Exposed β-strands pose an awkward chemical problem for a binder. At this site on a hydrolase from an unclassified Fictibacillus, greasy side chains lie among charged and polar ones, beside a loop with accessible backbone groups. A partner has to cover the nonpolar surface while compensating any polar group it strips of water.

Target sequence: MGLLKNGCGCNNAAAAAEENNCVGCACDQLRNLRVGTEIESILIKGKELEDLDDINFISFDSKTCCATFIARRNSDRVIFTLDCRKIDAIFFELED

Starting 78-residue minibinder: SAELFRRLAEAMMKNPGGDALKALDEAAEEFNVEDVEVDDDEVEQARRVLSVLGVDDATETQVRNFARMMRAVQAENS

Predicted structure:
Amino acid sequence: MGLLKNGCGCNNAAAAAEENNCVGCACDQLRNLRVGTEIESILIKGKELEDLDDINFISFDSKTCCATFIARRNSDRVIFTLDCRKIDAIFFELED
Amino acid sequence: SAELFRRLAEAMMKNPGGDALKALDEAAEEFNVEDVEVDDDEVEQARRVLSVLGVDDATETQVRNFARMMRAVQAENS
């Protein structure tokens, strides 16, 4: 049903040593983002992820740069993981 | 701990209803969250996330434990 573990290679050869390999504004934001934060949309490779509602940030792994999210897609629930270095933009709710 | 939280979310989505609540209780034991304090805003955020996962019938204690896990994962992210 959902994307339990995709083949994008987010777990590939993660270094155990402290290393600043999560370079990018999205990585910096996700590193400090509160777990459970609602996200309006995500842009990756110039393409907005479509048909996702109630996107919520779940976790960030600074060793692999993998960020995990949950969302709703129509009547389905999905969980997905993105390499934060490949995220072009994250859109948040503006009503702070 | 982030790995465990991710696996919990996957399990809850795969097995909604009572099985999801059991998975939550089991994960709470594994996370050892009893020493983690959370505020009301974190509890409400946890309730929202659980609703996205398809869990709307968690008890107050179960929601609070979920919030504690979210806080623990947040600490690991830093």

All structures and outcomes here were computed, with binding changes reflecting how a structure predictor rated each variant's interface.

At the start, the binder's helix 1 lay against the target's Ile58, Thr68 and Arg77 to Ile79. Helix 3 reached from the target's Arg34–Gly36 loop across to Ile70, and helix 4 also met that loop. Each design was made from, and compared with, the best so far, called the parent.

## Design 1: Val49Ala

Val49Ala likely made the binder looser than the parent. In helix 3, valine had rested against the target's Gly36 and Asn56, whereas alanine only grazed Val35 and Gly36. Removing two methyl groups probably left this spot underfilled, and the edit was dropped.

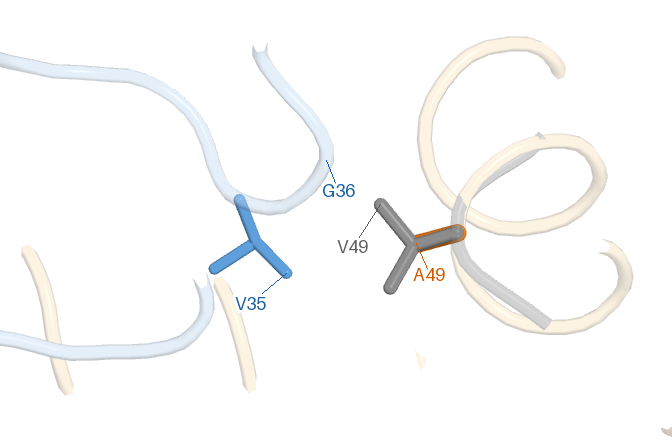
Val49Ala near the target's Val35 and Gly36, with the old binder laid onto the new pose; old side chain gray, new orange, target residues blue. Dashes in these pictures mark polar contacts in a single prediction; a bond that most other predictions lack is treated as absent in the text.

## Design 2: Asp39Asn

By the model's reckoning, the Asp39Asn variant bound about as well as the parent. This binder loop position made no lasting target contact as either acid or amide, so its charge seemed to matter little. The parent stayed.

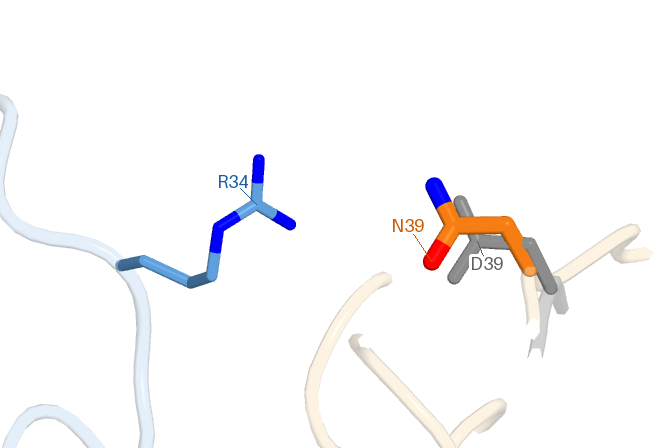
Asp39Asn, shown with the target's Arg34.

## Design 3: Ala9Met/Met13Gln

With Ala9Met/Met13Gln, predicted engagement was preserved. In helix 1, Ala9 had only brushed the target's Ile79, while Met9 reached Ile58. Gln13 retained methionine's packing against the target's Arg77 and Ile79 and hydrogen-bonded to the Arg77 backbone, but lost Val78. A gain may have offset a loss, though this pair alone could not establish that. Neither edit was kept.

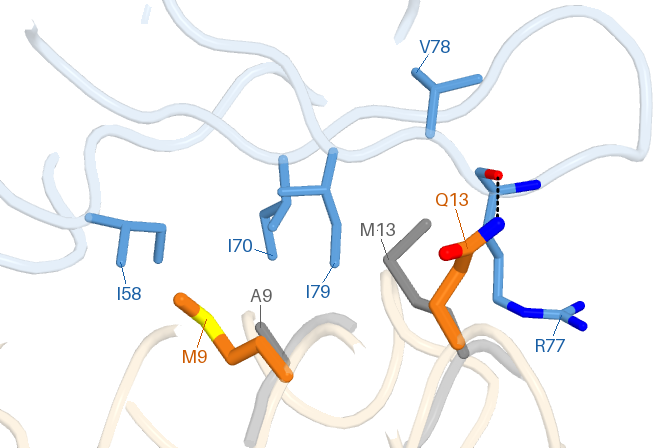
Ala9Met/Met13Gln with the target's Ile58, Ile70, Arg77, Val78 and Ile79.

## Design 4: Leu53His

I'd call Leu53His a predicted loser for binding. Leu53, in helix 3, had leaned on the target's Ile70 while its backbone hydrogen-bonded to Arg77. The variant could not be placed reliably, so its contacts were unknown. A rigid, polar ring may have fitted poorly beside the isoleucine. The parent stood.

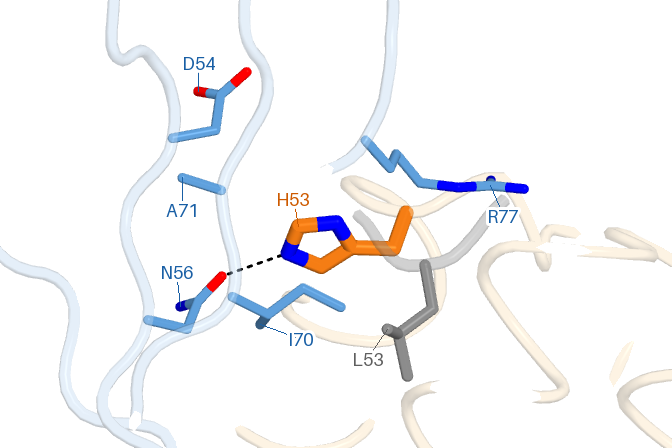
Leu53His with the target's Asp54, Asn56, Ile70, Ala71 and Arg77.

## Design 5: Phe5Tyr/Arg6Tyr

Phe5Tyr/Arg6Tyr appeared highly detrimental to modelled binding and was discarded. In helix 1, Phe5 had covered the target's Ile58 and Arg6 had touched Thr68. No trustworthy pose emerged afterward. A hydroxyl near nonpolar surface or a stiff ring replacing a flexible chain could each be costly, but the blame could not be divided.

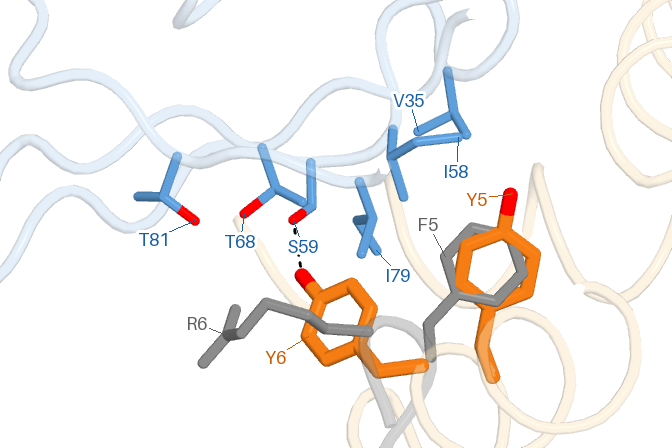
Phe5Tyr/Arg6Tyr with the target's Ile58, Thr68, Ile79 and Thr81.

## Design 6: Glu10Asn/Val52Leu

For Glu10Asn/Val52Leu, predicted binding worsened. Position 10 in helix 1 touched the target's Ile79 both before and after. In helix 3, however, Val52 had nestled against the target's Asp54, Ile70 and Ala71, and Leu52 met Asn56 instead. The binder's Leu53 also lost its backbone bond to the target's Arg77. This suggested that the longer leucine disturbed the fit, although it was not tested alone. Both edits were dropped.

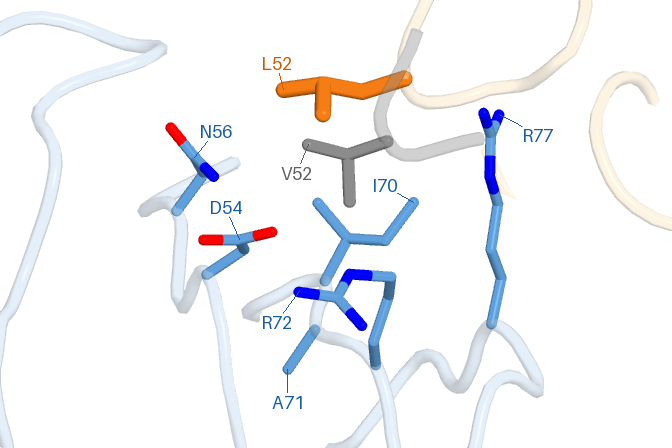
Val52Leu with the target's Asp54, Asn56, Ile70, Ala71 and Arg77.

## Design 7: Gln45Glu

Gln45Glu likely left the binder neither tighter nor looser. In helix 3, glutamine had lain against the target's Arg34 and Gly36, hydrogen-bonding to the Gly36 backbone. Glutamate, which cannot donate such a bond, merely skimmed Val35 and Gly36 and formed no salt bridge with Arg34. The lost contacts were apparently dispensable, and the parent remained.

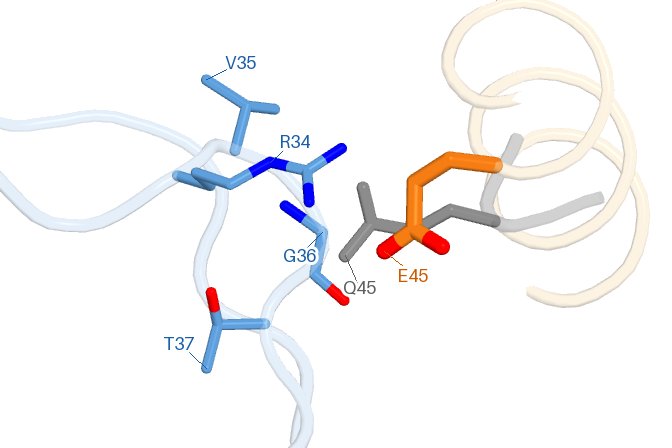
Gln45Glu beside the target's Arg34, Val35, Gly36 and Thr37.

## Design 8: Glu42Trp/Gln74Ile

The model judged Glu42Trp/Gln74Ile a weaker binder than the parent. Glu42 in helix 3 had scarcely reached the target's Arg34, while Gln74 in helix 4 packed against it and hydrogen-bonded to the Val35 backbone. Isoleucine's side chain cannot make that bond, and tryptophan adds considerable bulk. With the new pose uncertain, either could have been responsible, and neither was kept.

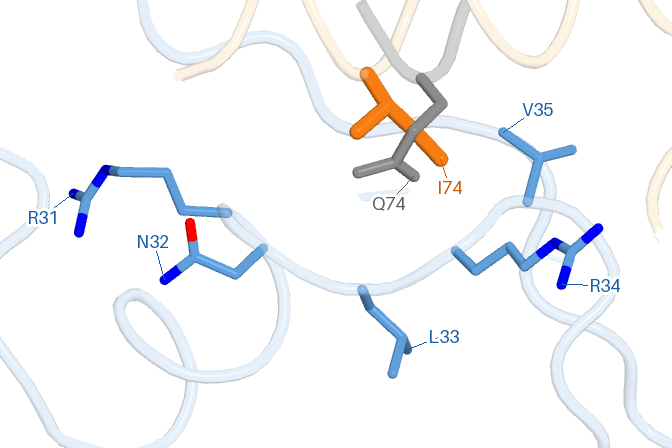
Gln74Ile beside the target's Arg31, Leu33, Arg34 and Val35.

## Design 9: Ala9Leu

Once the binder took on Ala9Leu, its predicted engagement was enhanced. Where alanine had hardly reached the target's Ile79, leucine packed against both Ile58 and Ile79. The binder's Arg6 also gained hydrogen bonds to the target's Thr68 and Thr81. Leucine probably filled a hydrophobic gap, spanning two isoleucines where methionine had contacted one. This design became the parent.

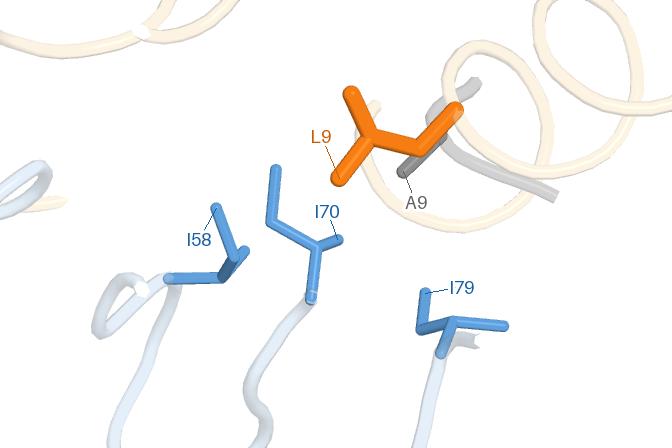
Ala9Leu with the target's Ile58, Ile70 and Ile79.

## Design 10: Gln45His/Asn77Asp

I'd call Gln45His/Asn77Asp a heavy loser in predicted binding. Gln45 had hydrogen-bonded to the target's Gly36 backbone. The binder's Asn77, in helix 4, had packed against the target's Ser59 and Phe60 and bonded to the Phe60 backbone. Aspartate would remove a donor and bring charge against that strand, but no dependable pose was found, and histidine could also have been at fault. The pair was rejected.

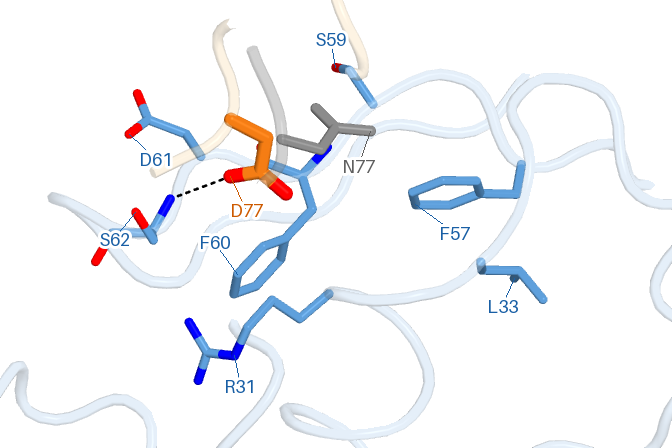
Asn77Asp with the target's Phe57, Ser59, Phe60 and Asp61.

## Design 11: Ser51Thr/Leu53Ile

Ser51Thr/Leu53Ile appeared inconsequential for predicted binding. In helix 3, serine's faint touch on the target's Arg72 disappeared with threonine. Ile53 reproduced leucine's packing on the target's Ile70 and its backbone bond to Arg77, as might be expected of an equally greasy isomer. The parent was retained.

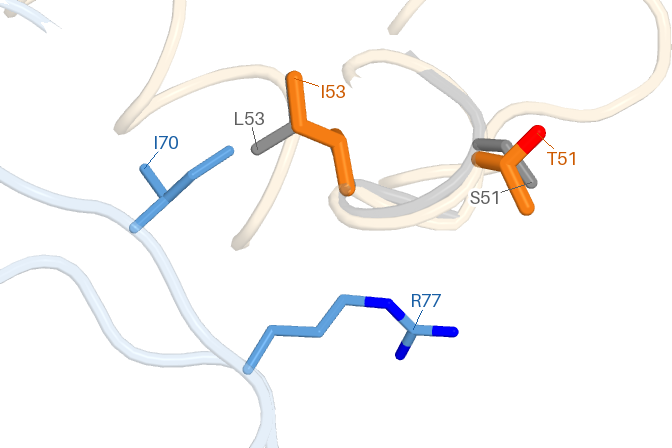
Ser51Thr/Leu53Ile with the target's Ile70 and Arg77.

## Design 12: Arg48Tyr

With Arg48Tyr, modelled binding declined. Arg48 in helix 3 had formed a salt bridge with the target's Glu38. Tyrosine hydrogen-bonded to Glu38 and packed against both it and Asn56, but a neutral hydroxyl was probably a poor substitute for the charge pair. Arginine stayed.

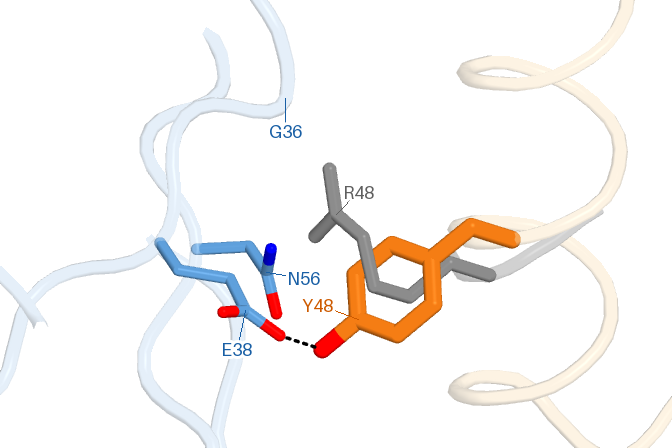
Arg48Tyr with the target's Gly36, Glu38 and Asn56.

## Design 13: Met13Asn

Met13Asn likely loosened the binder's hold. Methionine had stretched across the target's Arg77, Val78 and Ile79. The shorter asparagine made hydrogen bonds to Arg77 but packed only against Ile79. Those bonds, which compete with water, apparently did not repay the lost nonpolar contact, and the edit was dropped.

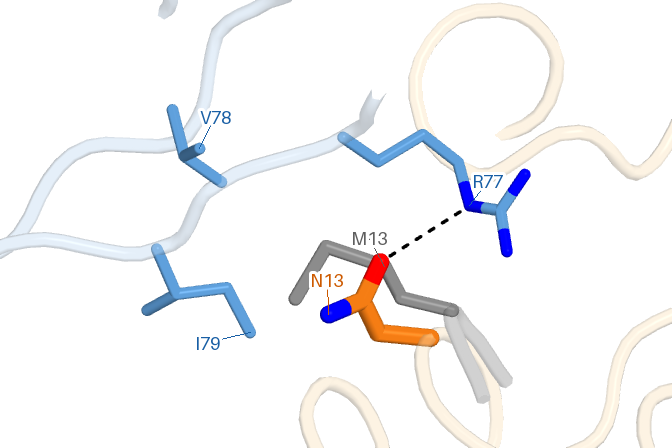
Met13Asn with the target's Arg77, Val78 and Ile79.

## Design 14: Val52Ala

By the model's estimate, Val52Ala bound more weakly than the parent. Valine's packing against the target's Asp54 and Ile70 vanished, and alanine offered only a backbone hydrogen bond to Arg77. Together with the leucine in design 6, this suggested a niche suited to valine's size. Valine was kept.

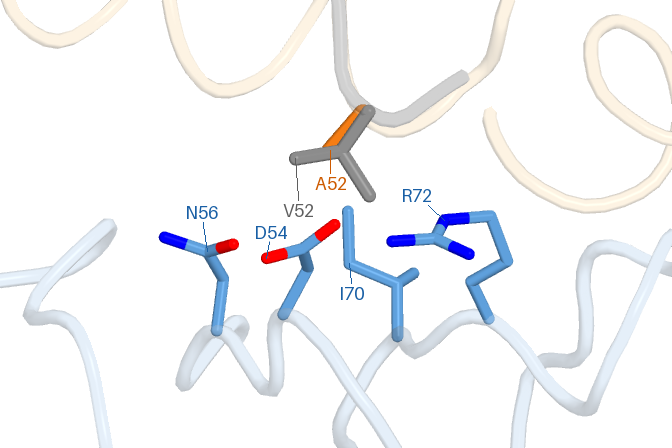
Val52Ala with the target's Asp54, Asn56, Ile70 and Arg72.

## Design 15: Leu53Ala

On taking Leu53Ala, the binder was expected to engage the target better. Alanine gave up leucine's packing on the target's Ile70 and the backbone bond to Arg77, touching both only lightly. Meanwhile, the binder's Met13 reached Ile70. The contacts did not fully explain the gain, but the spot may have been crowded, tolerating leucine or isoleucine, resisting histidine and easing with alanine. This became the new parent.

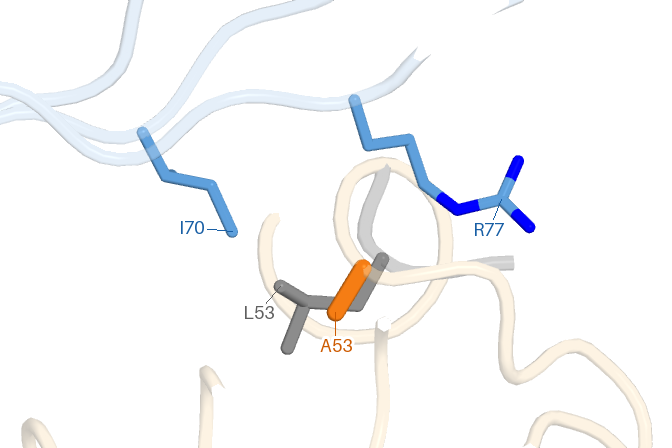
Leu53Ala with the target's Ile70 and Arg77.

## Design 16: Met13Gln

I'd count Met13Gln as a predicted loss. Methionine now contacted the target's Ile70, Arg77, Val78 and Ile79. Glutamine held only Arg77, by packing and a hydrogen bond to its backbone, and the binder's Leu9 slipped off the target's Ile79. A polar amide again seemed a poor cover for this patch. In design 3, Met9 or the different parent may have masked the cost. Methionine stayed.

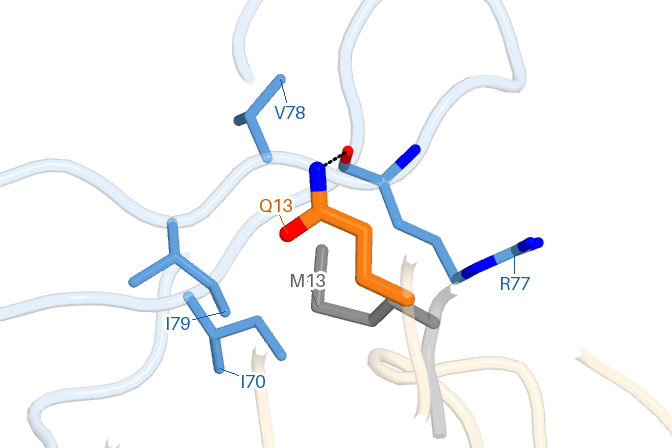
Met13Gln with the target's Ile70, Arg77, Val78 and Ile79.

## Design 17: Glu44Arg/Gln45Arg

Glu44Arg/Gln45Arg appeared beneficial to predicted binding. Position 44 in helix 3 had no persistent target contact before or after. Gln45 had by now touched only the target's Arg34, whereas Arg45 packed against Arg34 and Gly36 and hydrogen-bonded to the Val35 backbone. This brought two positive charges close, but the binder's Asp41 gained a salt bridge to the target's Arg34, perhaps offsetting the repulsion. Neither edit could be credited alone, and both were carried forward.

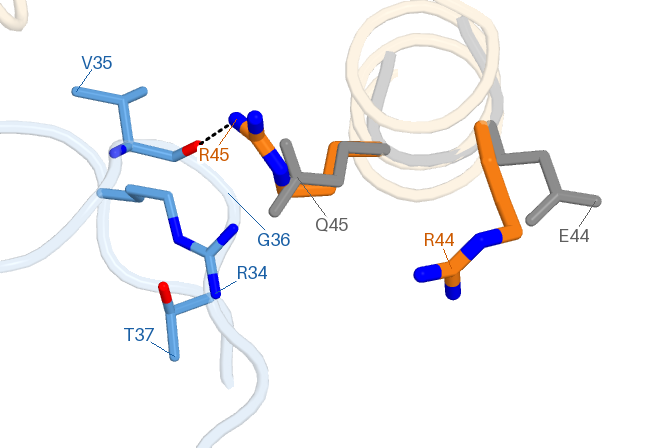
Glu44Arg/Gln45Arg with the target's Arg34, Val35, Gly36 and Thr37.

## Design 18: Arg6Leu

With Arg6Leu, predicted binding held. This helix 1 position traded a hydrogen bond to the target's Thr81 for packing against Thr68. Elsewhere, the target's Glu95 paired with the binder's Arg44 but also neared the like-charged Asp41. These exchanges seemed to balance, and the parent stayed.

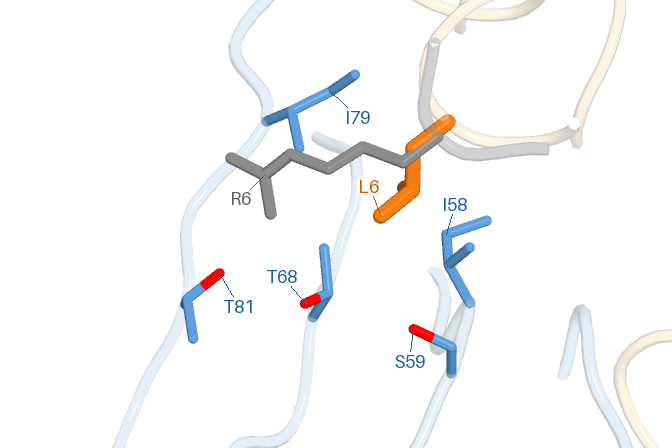
Arg6Leu with the target's Ile58, Thr68, Ile79 and Thr81.

## What the target wants

The best overall was design 17, carrying Ala9Leu/Glu44Arg/Gln45Arg/Leu53Ala. Its interface was modelled confidently, and its predicted binding was far better than the starting design's.

Final sequence: SAELFRRLLEAMMKNPGGDALKALDEAAEEFNVEDVEVDDDEVRRARRVLSVAGVDDATETQVRNFARMMRAVQAENS

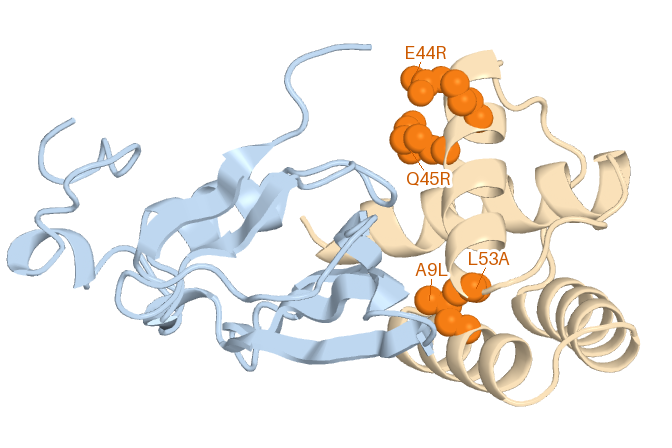
The final complex, with the target pale blue, the binder pale orange and the side chains that differ from the start as orange spheres.

The predictions favored nonpolar cover for the target's Ile58, Ile70 and Ile79, supplied by the binder's Phe5, Leu9 and Met13. In helix 3, they favored valines at 49 and 52 and a small residue at 53. Around the target's loop, they favored the binder's Arg48 opposite Glu38, and the Arg44/Arg45 pair, with Asp41 meeting the target's Arg34. In helix 4, the binder's Met70 and Val73 covered the target's Val35, while the amides of Gln74 and Asn77 bonded to target backbone, though none of these four was tested alone. Binder position 6 tolerated leucine, and 39 tolerated asparagine.

The predictions argued against amides at binder position 13, alanine at 49 or 52, histidine at 53 and tyrosine at 48. They also disfavored Glu10Asn/Val52Leu, Glu42Trp/Gln74Ile and, most strongly, Phe5Tyr/Arg6Tyr and Gln45His/Asn77Asp, each known only as a pair.